Editing a minibinder against a NifU family protein

The target is the SUF system FeS assembly protein, NifU family, from Cyanophyceae.

Target sequence: MNRQQQLILDHYKQPHHRGRTALVHRSHQGRTPYCGDIINLTIQLNASEEIIEDLQFEGNGCVICLASADLMAEAVRGKRVHEALQMVEQFRQMMQGQGKFPDYPQELAKLNSLQTITHPLRIKCANLAWYTLKAALSQPLADR

Starting binder: SDAETDRILKELLSLLASNVPLAESERRYNALRARAKKQPPGSEKMRVIERLLSDIKAEIAVEAAMQ

Here is the predicted structure of the unmutated complex.
């Protein structure tokens, strides 16, 4: 098994970011129409709402959907909200064959493992968590 | 064996990820499913294999319905 495949399986089998955040400042549910994937994302922000302190996911989905969600959470944790939104667009472009993430730090480099996904239905699975993140971060913060 | 289980797991993940014609997906799925049935059930690797088989079967069904 090559290293990209092993990374995908490891993040599916042993996710580090599956759950709910201790505080929930933003949340969103994403779904796909074809394979029934569902991702529920919770996000904890810092006091100024500029930095993602933590994010966690729950849900049900294919191996690629769940691995992508965990890889995403690892990559965007600790980033500024604006940086995370730029990463969403960068990931969308990478899945369309346009560009890749830097080889450093490791959490960005690991995202490149998803370039091996070429099946159109599985590209949608890989993108689900990222579109869910965009939706969550784009919502105004109402009541808590 | 563990070696055969590892080969099945690798080939299933490759099939799930690959954009290949429906007839090829069906042939590879059926062959891998038959090989998997010969392995002892219950291990963590076999649970992942069974999940990958389920994911590929669902994919094939969606593609077949789209033709």
């Amino acid at each position: 098994m090559n290293r990209q495949q092993q990374l995908i399986l490891d993040h599916y089998k042993q996710p580090h970011h599956r759950g709910r955040t201790a505080l929930v400042h933003r949340s969103h549910q994403g779904r796909t129409p074809y394979c029934g994937d569902i991702i529920n994302l919770t996000i904890q922000l810092n006091a100024s709402e500029e930095i993602i302190e933590d994010l966690q996911f729950e849900g049900n989905g294919c191996v690629i959907c769940l691995a992508s969600a965990d890889l995403m959470a690892e990559a965007v944790r600790g980033k500024r909200v604006h940086e995370a939104l730029q990463m969403v667009e960068q990931f969308r472009q990478m899945m369309q064959g346009q560009g890749k993430f830097p080889d450093y730090p490791q959490e960005l480099a690991k995202l490149n493992s998803l370039q091996t996904i070429t099946h159109p239905l599985r590209i949608k699975c890989a993108n689900l968590a990222w579109y869910t993140l965009k939706a969550a971060l784009s919502q105004p913060l109402a009541d808590r | 064996s563990d070696a055969e289980t590892d080969r099945i797991l690798k080939e299933l993940l490759s099939l799930l990820a690959s954009n290949v014609p429906l007839a090829e997906s069906e042939r590879r799925y059926n062959a891998l499913r038959a090989r998997a049935k010969k392995q002892p059930p219950g291990s963590e690797k076999m649970r992942v294999i069974e999940r990958l088989l389920s994911d590929i079967k669902a994919e094939i069904a969606v593609e077949a319905a789209m033709q």

All structures and binding effects here are computed rather than measured, and may be mistaken.

The starting binder is the first template, the running best against which candidates are compared. In its third helix, Arg51 hydrogen bonds to the backbone of target Gly61. What is the expected affinity change with R51K?

Result: A large increase, and this candidate becomes the template. Lys51 keeps the hydrogen bond and also lies against target Tyr12, Cys62 and Val63. Its slimmer tip probably fits this patch better than arginine's broad one.

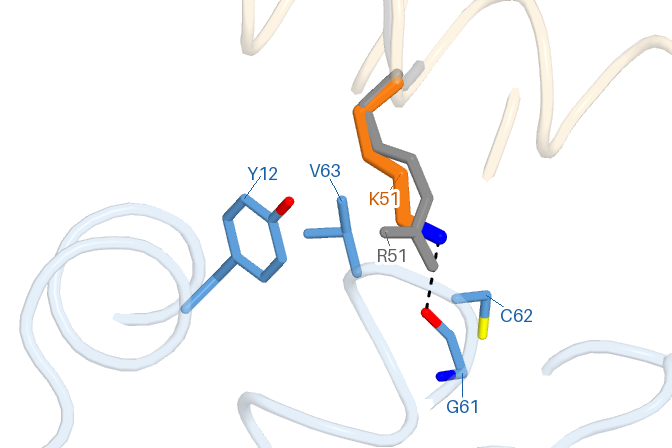
R51K beside target Tyr12, Gly61, Cys62 and Val63, with the old side chain gray, the new one orange and target residues blue. Throughout, dashed lines are the polar contacts of just the one model drawn; only those that persist from model to model count as bonds in the text.

Leu16, in the binder's first helix, rests against target Ile64 and Arg122. Is binding lost with L16W?

Result: Yes, predicted binding declines sharply. Trp16 reaches target Ile8, Val63 and Ile64 and makes a backbone hydrogen bond with Arg122, but binder Lys10 and Leu13 lose contacts with target Gln5. The bulky ring may displace the helix.

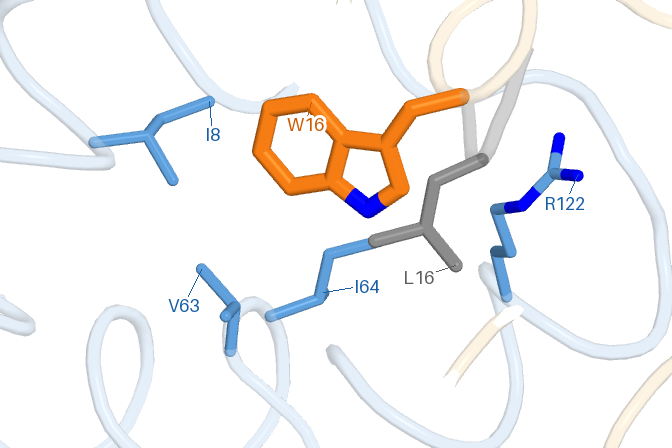
L16W beside target Ile8, Val63, Ile64 and Arg122.

Binder Ser14 only grazes target Gln5, while Glu59 in the third helix hydrogen bonds to target His119 and forms a salt bridge with Arg122. Does a candidate with S14Y and E59D bind better or worse than the template?

Result: Worse; modelled binding drops. Tyr14 remains peripheral. Asp59 keeps the salt bridge but trades target His119 for Leu121, and backbone hydrogen bonds with target Thr118 and Arg122 disappear elsewhere. Aspartate may be too short to reach the histidine, though the edits are not tested separately.

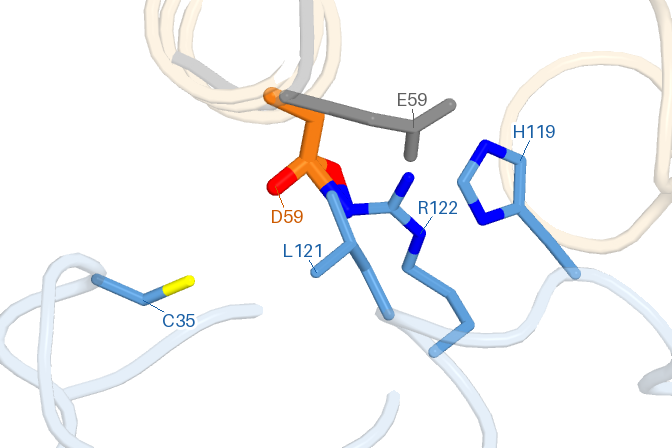
E59D beside target His119, Leu121 and Arg122.

Binder Leu16 touches target Ile64 and Arg122. Its neighbor Ala17 sits against target Ile117 and bonds, backbone to backbone, with Thr118 and His119. Does binding get worse or better with L16W and A17L?

Result: Much worse, the prediction says. Trp16 contacts target Ile8, Val63 and Arg122, while Leu17 loses the backbone bonds and merely brushes target Gln5 and Arg122. L16W is already costly alone, so leucine's share is unclear.

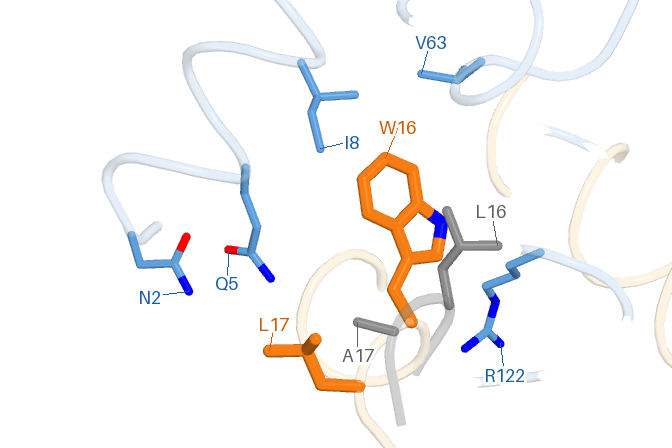
L16W and A17L near target Gln5, Ile8, Val63 and Arg122, with the old binder laid onto the new pose.

Asp55, in the binder's third helix, touches target Cys62, hydrogen bonds to the backbone of Val63 and shares a backbone hydrogen bond with Arg122. What happens to binding when the binder carries D55V?

Result: Binding is predicted to deteriorate greatly. No reliable bound arrangement emerges, so the new contacts are unknown. Valine's side chain cannot accept hydrogen bonds, which plausibly removes an anchor.

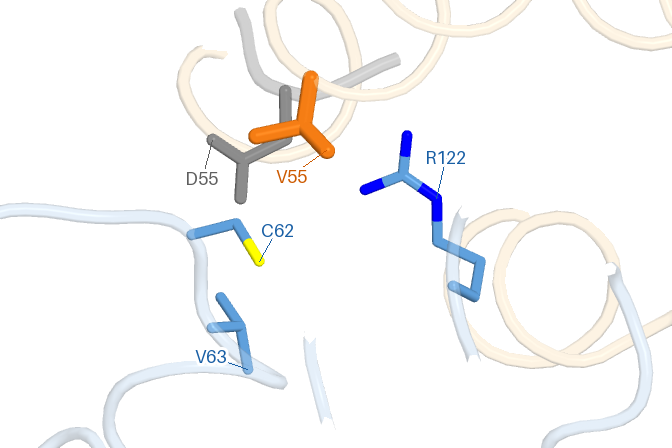
D55V beside target Cys62, Val63 and Arg122.

Lys10, in the binder's first helix, touches target Met1 and has a backbone hydrogen bond with Gln5. Binder Glu59 engages target His119 and Arg122. Do K10S and E59Q together improve binding?

Result: Yes, predicted binding improves, and both edits join R51K in the template. Ser10 keeps the old contacts and adds a hydrogen bond to target Gln5. Gln59 gives up the salt bridge but hydrogen bonds to both His119 and Arg122 of the target. Either edit, or both, could account for the gain.

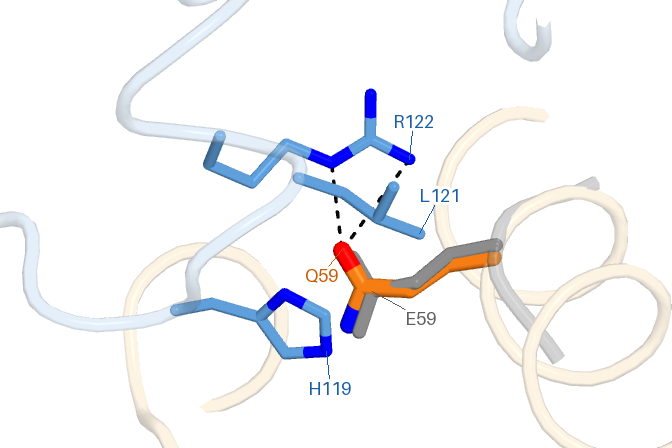
E59Q beside target His119, Leu121 and Arg122.

Ser14, in the binder's first helix, hardly reaches target Gln5. What affinity change is expected from S14L?

Result: None to speak of, and the template stays. Leu14 makes the same glancing contact, so its larger nonpolar surface probably finds little to cover.

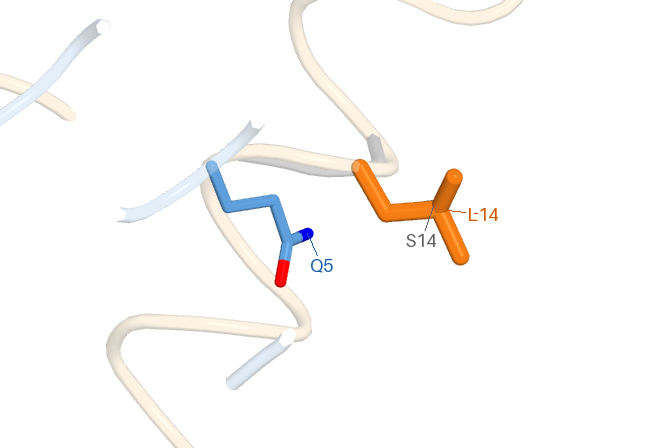
S14L beside target Gln5.

In the loop after the binder's first helix, Ser18 skims target Thr118 and His119. Binder Asn19 has a backbone hydrogen bond with target Thr118 and rests against it and Pro120. Is binding lost with S18Y and N19Y?

Result: Yes, computed binding falls steeply, and the binder cannot be placed with confidence. Two aromatic rings may crowd this close approach or reshape the loop, but neither edit can be singled out.

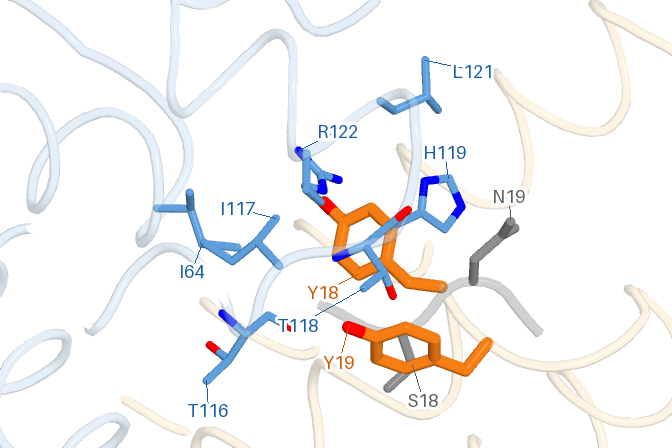
S18Y and N19Y laid onto the earlier design's pose, near target Ile117, Thr118, His119 and Arg122.

Binder Leu16 still lies against target Ile64 and Arg122. Would a candidate with L16Y bind better or worse than the template?

Result: Worse; predicted binding drops. Tyr16 keeps both partners, adds target Cys62 and Val63, and hydrogen bonds to the backbone of Val63 and Ile64, while binder Leu13 loses target Ile8. The added contacts do not explain the drop. As with tryptophan, an aromatic ring may be too bulky here.

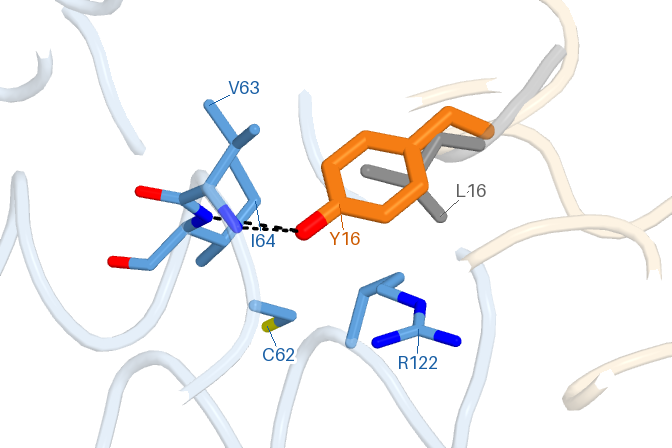
L16Y beside target Cys62, Val63, Ile64 and Arg122.

Val48, in the binder's third helix, meets target Tyr12 and Lys13. Does binding get worse or better with V48L?

Result: Most likely neither, as modelled, so the template stands. Leu48 touches the same pair, suggesting room for either aliphatic side chain. A new salt bridge between binder Glu44 and target Lys13 brings no evident benefit.

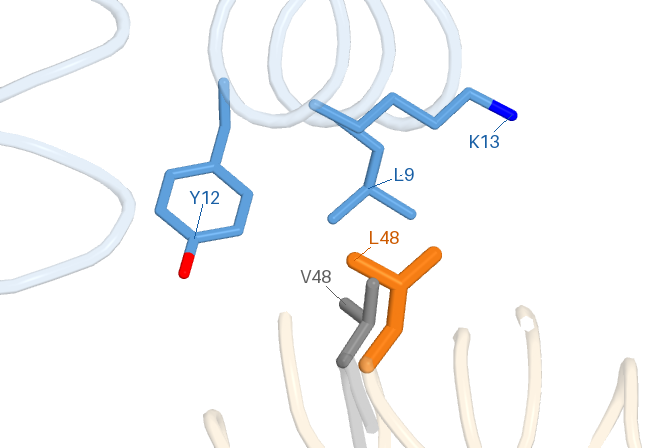
V48L beside target Leu9, Tyr12 and Lys13.

Leu9 in the binder's first helix touches target Met1, and binder Gln59 hydrogen bonds to target His119 and Arg122. What happens to binding with L9K and Q59Y?

Result: It is expected to deteriorate badly. Lys9 puts a positive charge near target Lys13. Tyr59 lies against target Cys35, Cys62, Arg122 and Cys125 without glutamine's hydrogen bonds, and binder Val62 loses target Leu121. Charge repulsion and the missing bonds could both contribute.

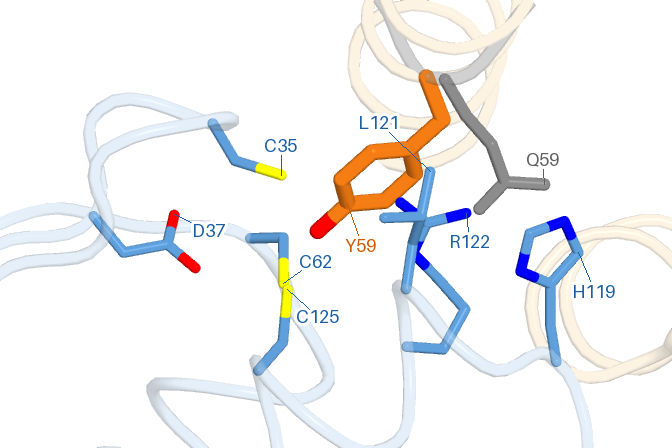
Q59Y among target Cys35, Cys62, His119, Arg122 and Cys125.

Leu13, in the binder's first helix, nestles against target Gln5, Ile8 and Leu9. Does L13M improve binding?

Result: No, it is predicted to be roughly neutral and is not kept. Met13 covers the same residues, as might be expected of a flexible nonpolar side chain of similar size.

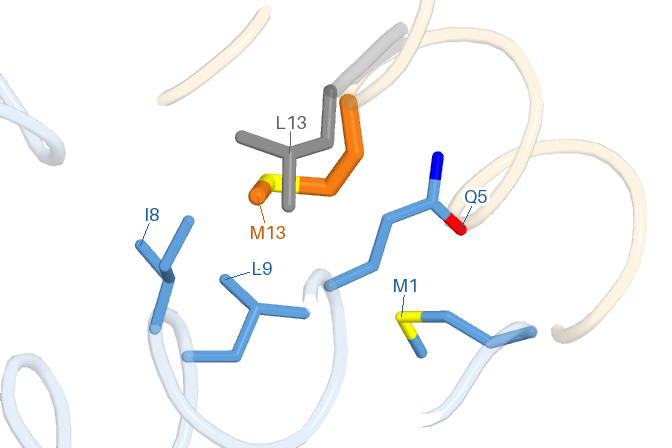
L13M beside target Met1, Gln5, Ile8 and Leu9.

Binder Lys51 lies along target Tyr12, Cys62 and Val63 and bonds to the Gly61 backbone. Binder Asp55 touches target Cys62 and hydrogen bonds with Val63 and Arg122. What is the expected affinity change with K51I and D55V?

Result: A large decrease. Ile51 scarcely reaches target Tyr12, and Val55 retains only the contact with target Cys62. These branched nonpolar residues apparently cannot replace the lost reach and hydrogen bonds. D55V alone is costly on an earlier template, so the part K51I plays is uncertain.

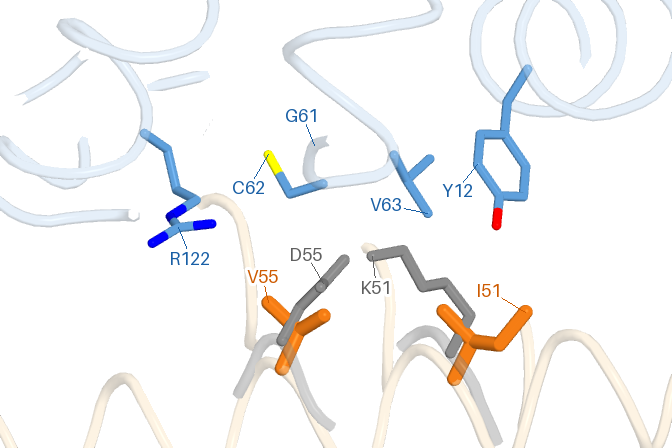
K51I and D55V beside target Tyr12, Gly61, Cys62, Val63 and Arg122.

Binder Gln59 rests against target His119 and Arg122 and hydrogen bonds to both. Is binding lost with Q59H?

Result: No, predicted binding is preserved, and the template keeps glutamine. His59 bonds to the same partners and also touches target Leu121, while binder Asp55 loses its backbone hydrogen bond with target Arg122. Histidine's polar ring seems able to stand in for the amide.

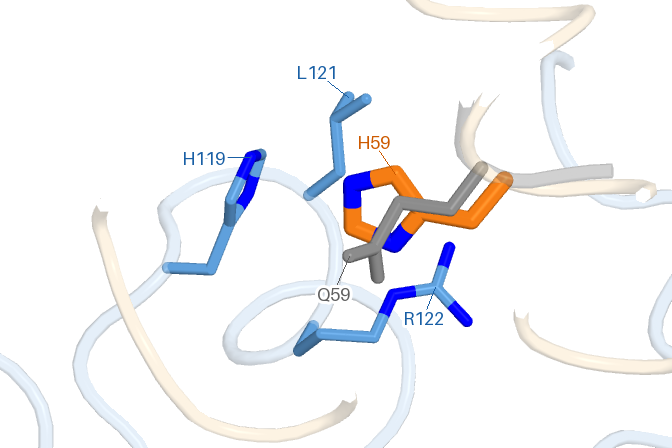
Q59H beside target His119, Leu121 and Arg122.

In the binder's first helix, Ala3 has no lasting contact with the target, and Leu9 touches target Met1. Does a candidate with A3E and L9I bind better or worse than the template?

Result: Neither; computed binding is about the same, and the edits are dropped. Glu3 stays out of the interface, while Ile9 touches target Met1 and Leu9. Isoleucine probably serves this nonpolar contact much as leucine does.

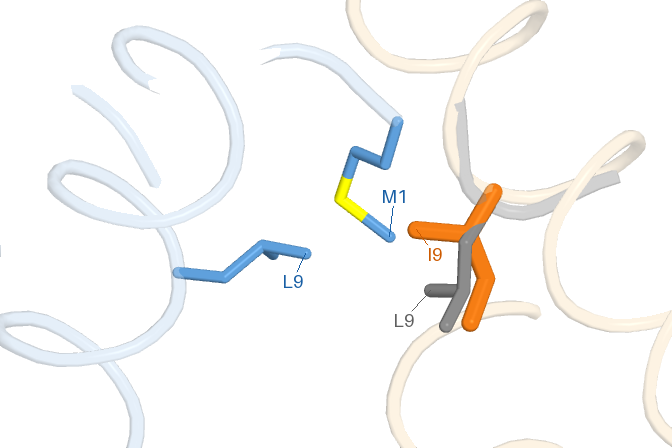
L9I beside target Met1 and Leu9.

Binder Ala17 touches target Ile117 and bonds to the backbone of Thr118 and His119. Ala23, in the binder's second helix, makes no persistent contact. Does binding get worse or better with A17M and A23E?

Result: Neither, according to the prediction, and the template is unchanged. Met17 preserves the backbone bonds and extends to target Ile8 and Ile64, while Glu23 remains uninvolved. The backbone pairing may matter more here than added side chain contact.

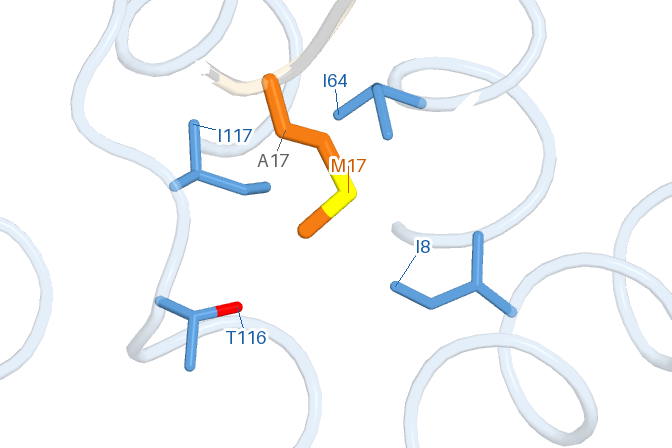
A17M beside target Ile8, Ile64, Thr116 and Ile117.

The best design overall carries K10S, R51K and E59Q. It is predicted to bind far better than the start, and its interface is modelled with confidence.

Best design: SDAETDRILSELLSLLASNVPLAESERRYNALRARAKKQPPGSEKMRVIEKLLSDIKAQIAVEAAMQ

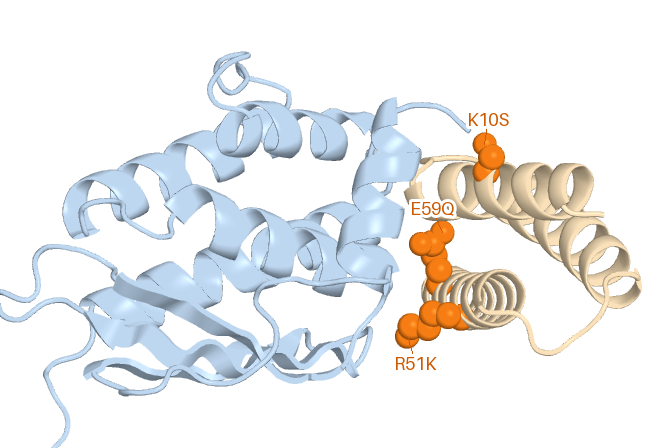
The whole final complex, with the target pale blue, the binder pale orange and the side chains from K10S, R51K and E59Q as orange spheres.

What does this target want from a binder? Along the binder's third helix, the predictions favor polar side chains of suitable reach. Lysine at 51, the clearest single gain, bonds to target Gly61 while lying along Tyr12, Cys62 and Val63. Aspartate at binder position 55 holds the backbone of target Val63. At binder position 59, glutamine or histidine engages target His119 and Arg122, with no apparent need for a negative charge.

On the binder's first helix, the predictions favor leucine at 16 against target Ile64 and Arg122, and alanine or methionine at 17, preserving the backbone bonds to target Thr118 and His119. Binder Ser10 bonds to target Gln5, though its benefit is seen only alongside E59Q. Moderately sized nonpolar residues suit binder positions 9 and 13, as well as 48 on the third helix, and conservative swaps there change little.

The predictions argue against tryptophan or tyrosine at binder position 16, valine at 55, and paired tyrosines at 18 and 19. They also disfavor S14Y with E59D and L9K with Q59Y, both of which lose the hydrogen bond from position 59 to target His119. Extra contacts alone are no assurance of better predicted binding.